# A minibinder against a flavin reductase family protein

The target was a flavin reductase family protein from Sphingobium.

Target sequence: MTHAVDALDATALRLAMRRIASTVAVVTARFGTDLGGATVTSATSVTMEPPTLLVCINRSTRLHAIARASGRFAVNYLAKQHRDVAAVFGGGVAEDRFAVGRWDRAAPSPALEDALARLSCRLEDAVECGTHSIFMGRVEAACLGEGEPLLYCQGNYARLAA

Starting binder, 70 residues: SNEPKLVVKAVLSKLEAIPDKTPAQQKLKDDLEEALENEPKDPKKLQEAKDKIYDHIDEHPEDFIILFVN

Predicted starting complex, target first:
């Protein structure tokens, strides 16, 4: 007798999501002098007609407020050398996180100069879902960098000692 | 400048928020706290702590989301 998992709580979903490979990006936005950023694994393409992506942003972040106010954001896909960038944009520090990595802060949304890829987006729509909003972004520009993607795949971690 | 220190502080903040840490998470937390306490006297301890963060993630990739994602 084999069944799908019948009871799903946050722990079970978290464990399931850790079993799949994810690309890592930092989503950034600027409104006036306010800069925001957050490390995500939730950015994905939706359609090419027109070029559209989505990303899920925690509603409690300054990034969420800044992106809503500006109507713009960038998705900065990370390469393997950007583990420090991923860490500092994970939250929890008050210091200027844009001091880590090479950022063009004057761009419409802060742009990581050596990102694997940078996608400049106009915020087209936002849908609230629990702690997060799903931001729908129209891609208006893309810049491609070099290197290998920063990936995390929990199906690979795990022959760890039990 | 302060890149290793910012990395250590960011990860420590995330570790502090975990209610029931595994022994590996607790050891990492202790190592990071020690590195911050010693930073004025031995700043290489911050780089060593950053290396331990990435060693921890390599050994426990399930912690990437907890420690690095907002």

The site included a helical stretch of the target from R83 to G90, the glycine-rich loop after it, and strand residues around T39 and Y152. The binder met it with its first, third and fourth helices and its C-terminal tail. All structures and binding effects described here came from computation, not experiment. Each variant was built on, and compared with, the best design so far, called the incumbent.

## I57→L and V69→P

With I57→L and V69→P, the binder was predicted to bind more weakly. In its third helix, I57 had only grazed target R83, and leucine found no lasting partner. In the tail, proline traded valine's contact with target T39 for G90. The pose shifted, though neither mutation could be blamed alone.

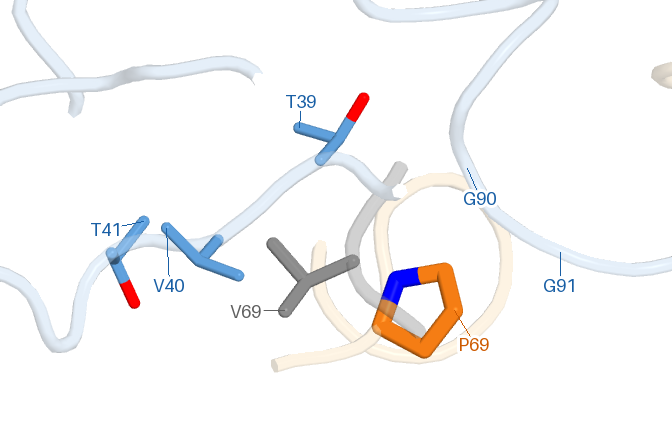
V69→P near target T39, V40 and G90, with the old side chain gray, the new one orange and target residues blue. Only one of the repeated predictions is pictured each time, with dashes for its possible hydrogen bonds; some don't hold up in repeat predictions, and the text doesn't count them.

## E3→P

E3→P, in the first helix, was predicted to be tolerated, without benefit. Glutamate had rested on target V100, close to the similarly charged D84. Proline removed that charge but hardly reached V100, so the effects may have cancelled.

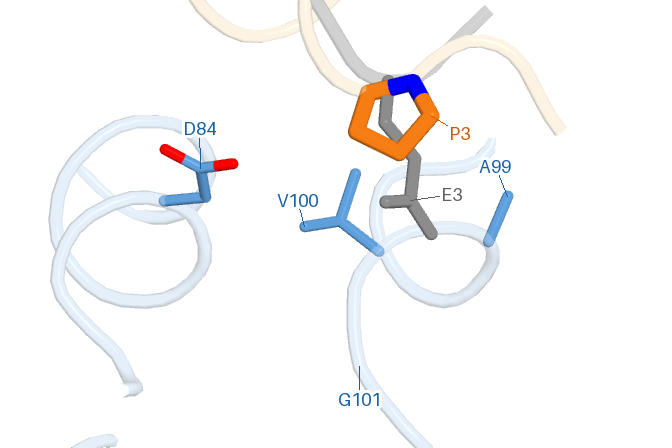
E3→P beside target D84 and V100.

## F64→A and F68→M

The fourth-helix pair F64→A and F68→M outperformed the starting design in silico and became the incumbent. Alanine gave up target V24 but kept Y152, while methionine kept A87 and exchanged A86 for Y152. Binder V69 also gained target V40 and T41. Shedding two bulky rings may have let the tail settle closer, but the mutations' separate shares were unknown.

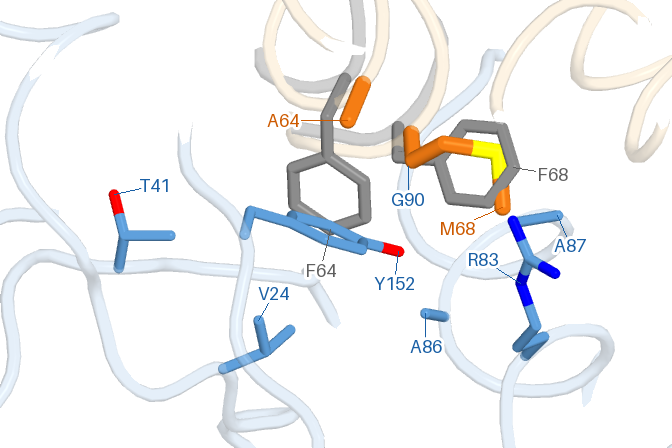
F64→A and F68→M among target V24, A86, A87 and Y152.

## L6→M and Y54→W

Predicted affinity fell with L6→M and Y54→W. In the first helix, methionine lay against target E95 and V100 as leucine had. In the third, tryptophan still covered target R83 and D84 but lost tyrosine's hydrogen bonds to their backbone and the D84 side chain. That loss was the likelier cause, though it was not isolated.

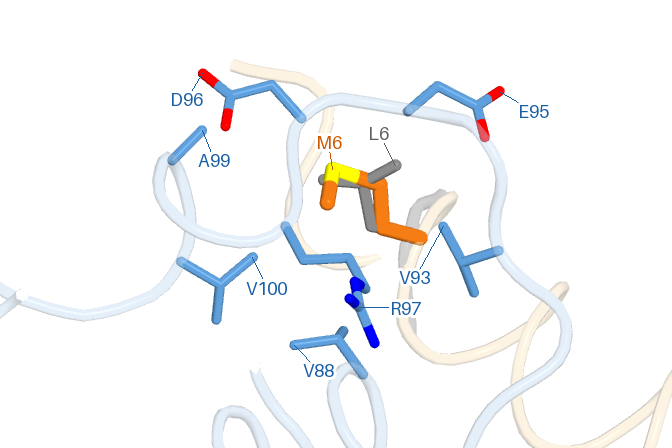
L6→M near target E95 and V100.

## Y54→W and I57→E

Combining Y54→W with I57→E was computed to be unfavorable. Glutamate formed a salt bridge with target R83, and this time tryptophan hydrogen-bonded to D84 and reached A87. Tyrosine's bonds to the target backbone were again missing, and the new contacts apparently did not compensate.

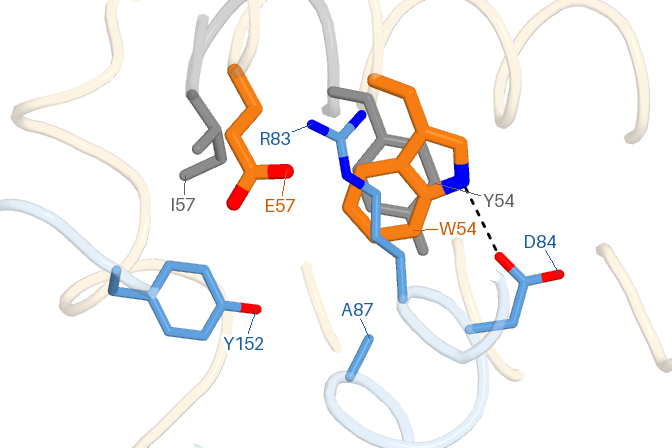
Y54→W and I57→E beside target R83, D84 and A87.

## A10→I and S13→L

A10→I with S13→L was predicted to be severely damaging, and no reliable binding arrangement emerged. In the incumbent's first helix, A10 had sat against target V88, and S13 had hydrogen-bonded to the G92 backbone. Larger side chains plausibly crowded this close approach, and leucine had no hydroxyl to offer.

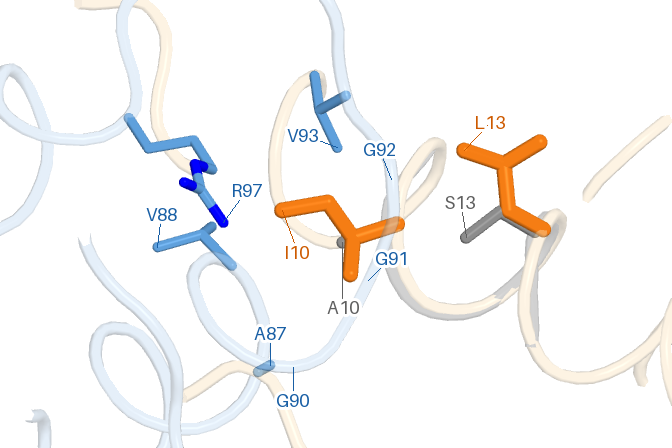
A10→I and S13→L, laid onto the incumbent's pose, near target V88 and G92.

## V69→H

V69→H sharply lowered predicted affinity. The tail valine had nestled among target T39, V40, T41 and Y152. Histidine added hydrogen bonds to T41 but lost T39 and Y152, suggesting that a compact nonpolar fit mattered more here than polar bonding.

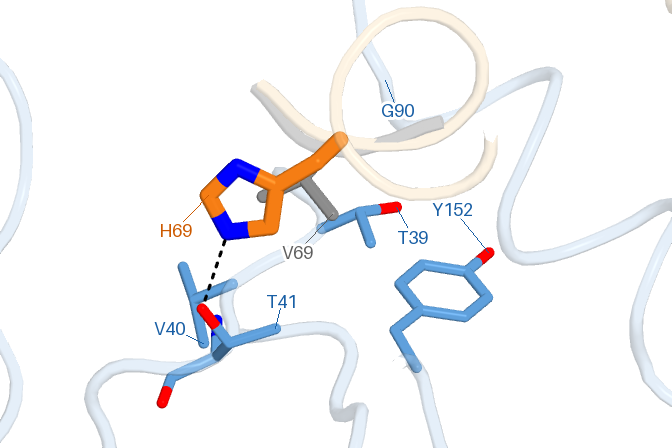
V69→H among target T39, V40, T41 and Y152.

## K50→D

The K50→D variant was predicted to bind far more weakly. The third-helix lysine had lain against target D84 and formed a salt bridge with it. Aspartate put a negative charge beside that carboxylate, most likely turning attraction into repulsion.

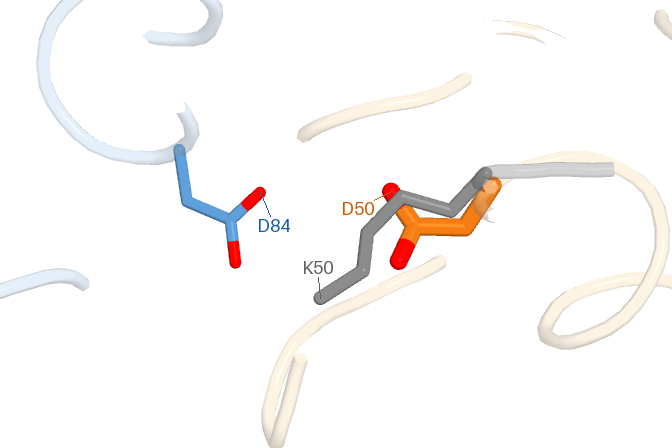
K50→D next to target D84.

## E34→D and I65→L

E34→D with I65→L left predicted affinity essentially unchanged, and the incumbent stayed. Position 34, in the second helix, had no stable target contact with either residue. In the fourth helix, leucine preserved isoleucine's contact with target Y152 and added M17, to no evident advantage.

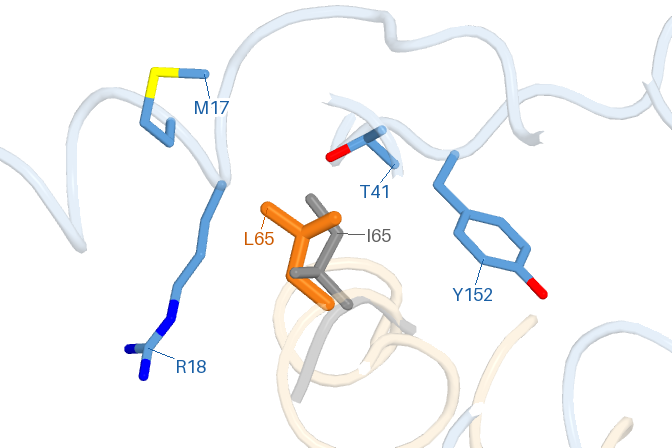
I65→L near target M17 and Y152.

## I66→L

I66→L was computed to be neutral and was not kept. The fourth-helix isoleucine had leaned on target R18, whereas leucine made no persistent contact. That interaction therefore seemed to contribute little.

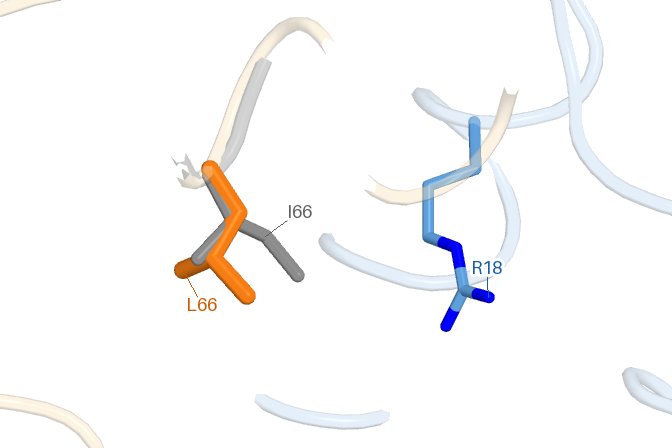
I66→L beside target R18.

## Y54→M

Y54→M underperformed in silico. Methionine still lay against target R83 and D84 but made none of tyrosine's hydrogen bonds. As a single mutation, it gave more direct evidence that covering this surface was not enough.

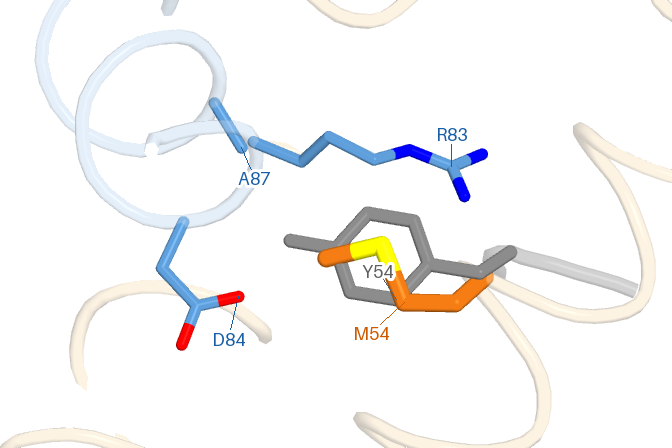
Y54→M near target R83, D84 and A87.

## M68→F and V69→Q

Together, M68→F and V69→Q were computed to be strongly unfavorable. The restored phenylalanine touched target A87 and Y152, as methionine had. Glutamine hydrogen-bonded to target T41 but abandoned T39, V40 and Y152. The resemblance to histidine pointed to position 69, although phenylalanine may have contributed.

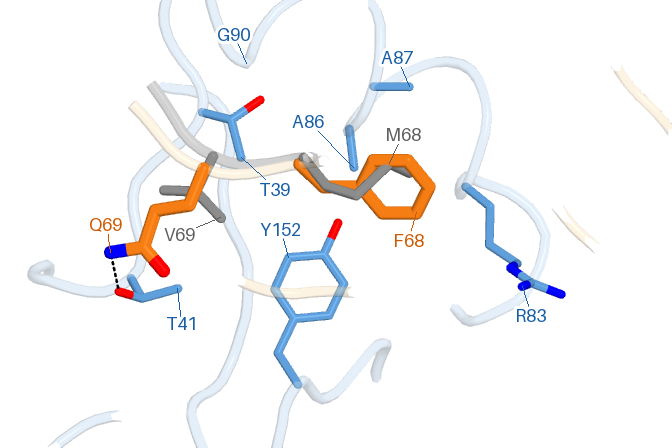
M68→F and V69→Q near target T39, T41, A87 and Y152.

## Y54→H

With Y54→H, predicted affinity fell. Histidine retained contact with target R83 and a hydrogen bond to D84, and its own backbone bonded to R83. It no longer packed against D84 or bonded to the target backbone, perhaps because the shorter side chain lacked tyrosine's reach.

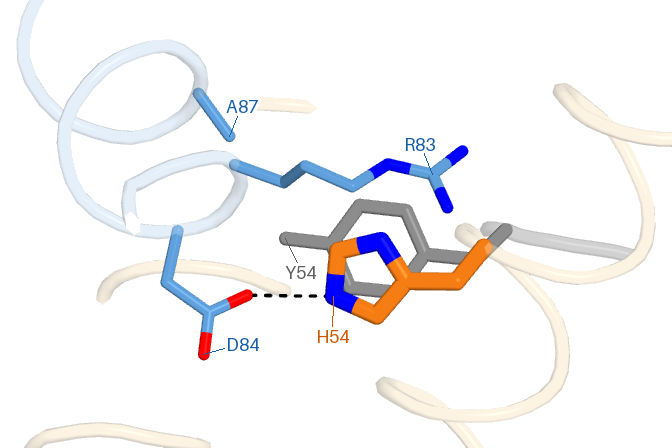
Y54→H beside target R83 and D84.

## E3→T

E3→T was predicted to be advantageous and joined A64 and M68 in a new incumbent. Threonine kept glutamate's packing against target D84 and V100 without its negative charge, and binder V7 gained target A87. Since proline had also removed the charge without benefit, the gain probably required both relieving repulsion and preserving contact.

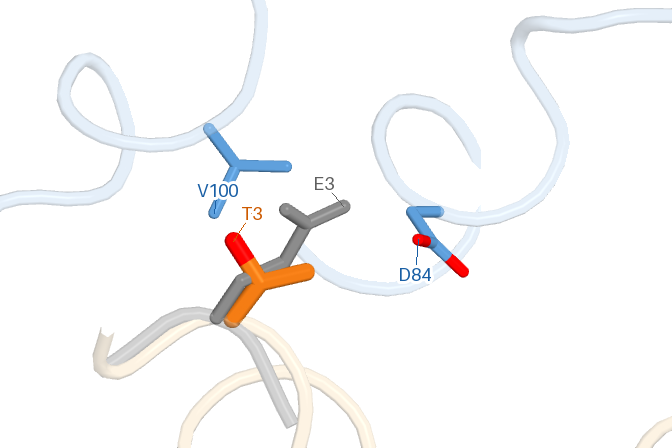
E3→T with target D84 and V100.

## K9→L and I65→A

The variant carrying K9→L and I65→A was predicted to bind more weakly. Leucine eliminated the first helix's salt bridge with target E95, and alanine scarcely reached Y152, on which isoleucine had rested. Either loss could have been responsible.

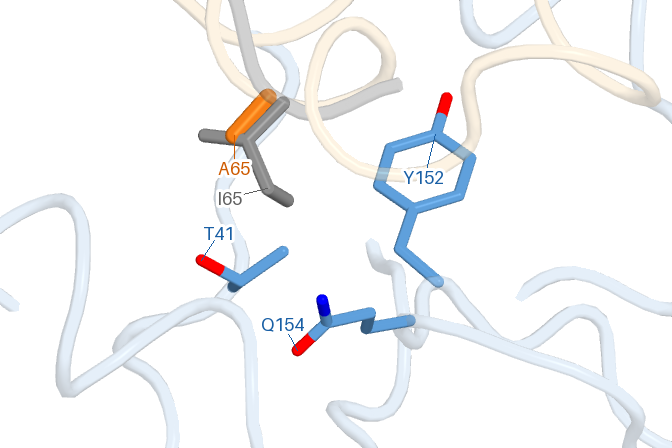
I65→A near target Y152 and Q154.

## I65→P

I65→P was predicted to be tolerated but brought no gain, so isoleucine remained. Proline, like alanine, only brushed target Y152, while binder P61 picked up target G155. Packing at position 65 thus appeared dispensable, which indirectly implicated the lost K9 salt bridge in the preceding variant.

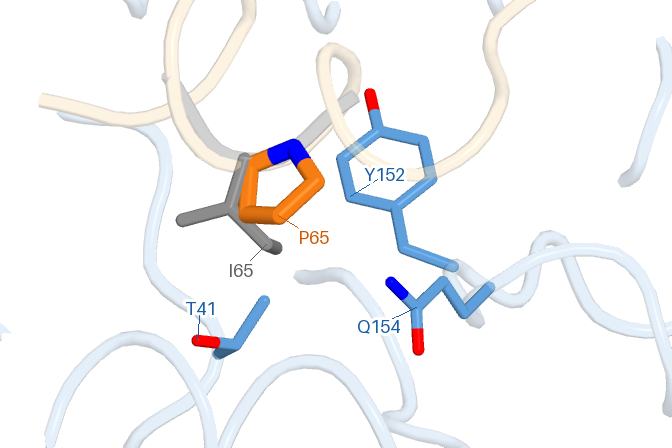
I65→P near target T41, Y152 and Q154.

## N2→Q

N2→Q made no appreciable difference in silico and was set aside. Neither amide, in the binder's N-terminal loop, engaged the target consistently.

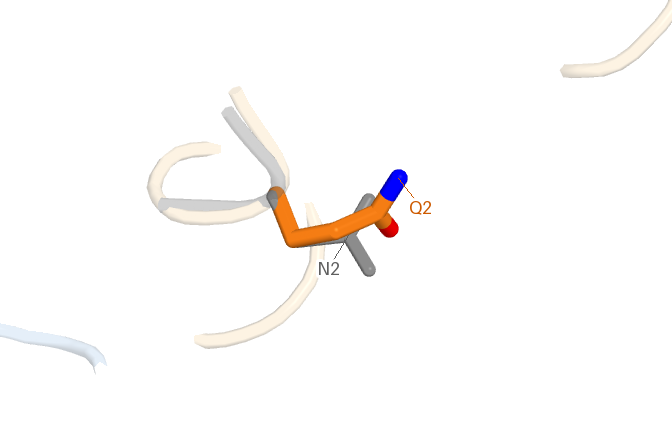
N2→Q, with no target residue near enough to be drawn.

## A10→R and E62→D

Predicted affinity dropped steeply with A10→R and E62→D. Where alanine had simply touched target V88, arginine hydrogen-bonded to the backbone of V88, G91 and V93, but approached the positively charged R97. Binder L6, S13 and K14 each lost a contact, though K14 gained a bond to target G90. Aspartate, in the fourth helix, kept target Q154 and added R18. Arginine's bulk and charge seemed the likelier problem, but it was not tested alone.

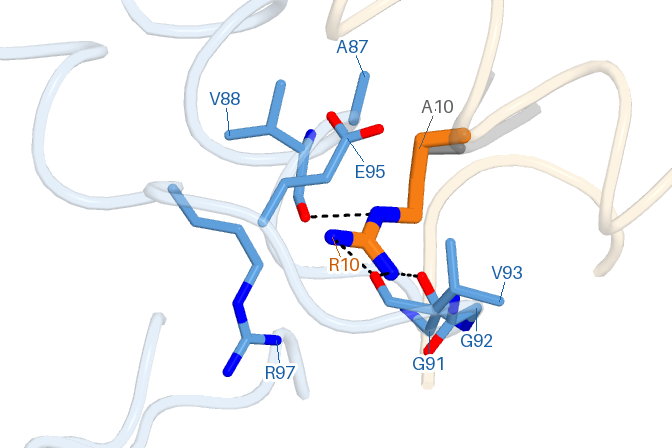
A10→R among target V88, G91, V93 and R97.

## N70→S

N70→S was computed to be about as favorable as the incumbent and was not adopted. Both terminal residues touched target A38 and G90 and paired backbone to backbone with T39, a bond that needs no particular side chain.

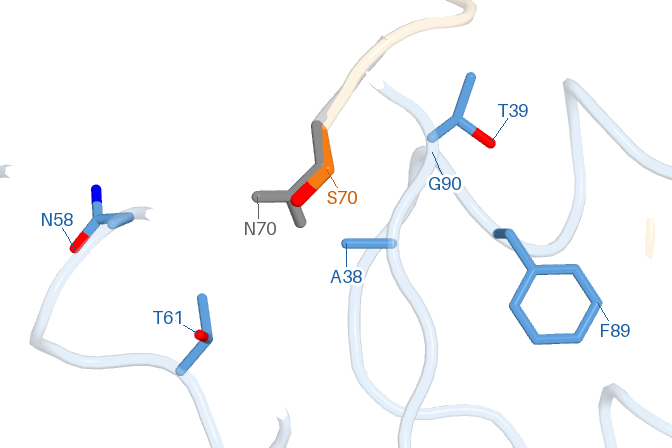
N70→S near target A38, T39 and G90.

## The final design

The best design carried E3→T, F64→A and F68→M. It was predicted to bind far more tightly than the starting binder, with a confidently modelled interface.

Final sequence: SNTPKLVVKAVLSKLEAIPDKTPAQQKLKDDLEEALENEPKDPKKLQEAKDKIYDHIDEHPEDAIILMVN

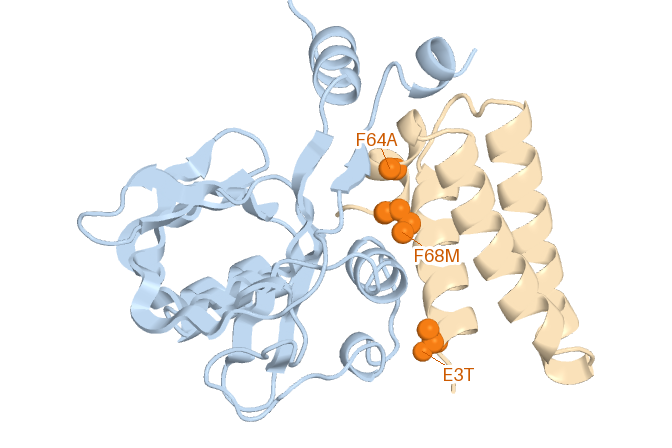
The final complex, with the target pale blue, the binder pale orange and the side chains that differ from the start as orange spheres.

## What this target wants

Around target R83 and D84, the predictions favored a positive side chain at binder position 50 and tyrosine at 54, which combined packing with hydrogen bonds to the target backbone. At position 3 they favored a small, uncharged residue that still touched D84 and V100. Acidic residues near D84 were best avoided.

Along the target's V88 and the following loop, they favored keeping a small A10, a hydrogen-bonding S13, and K9 paired with target E95, although these positions were changed only in double mutants.

Near target T39 to T41 and Y152, they favored compact, nonpolar valine at binder position 69, supported by alanine and methionine at 64 and 68 in place of two phenylalanines. Binder positions 2, 34, 65, 66 and 70 accepted the substitutions tried there, apart from alanine at 65, whose effect was unresolved. Larger polar residues that gained hydrogen bonds at the expense of existing close contacts were repeatedly disfavored in the predictions.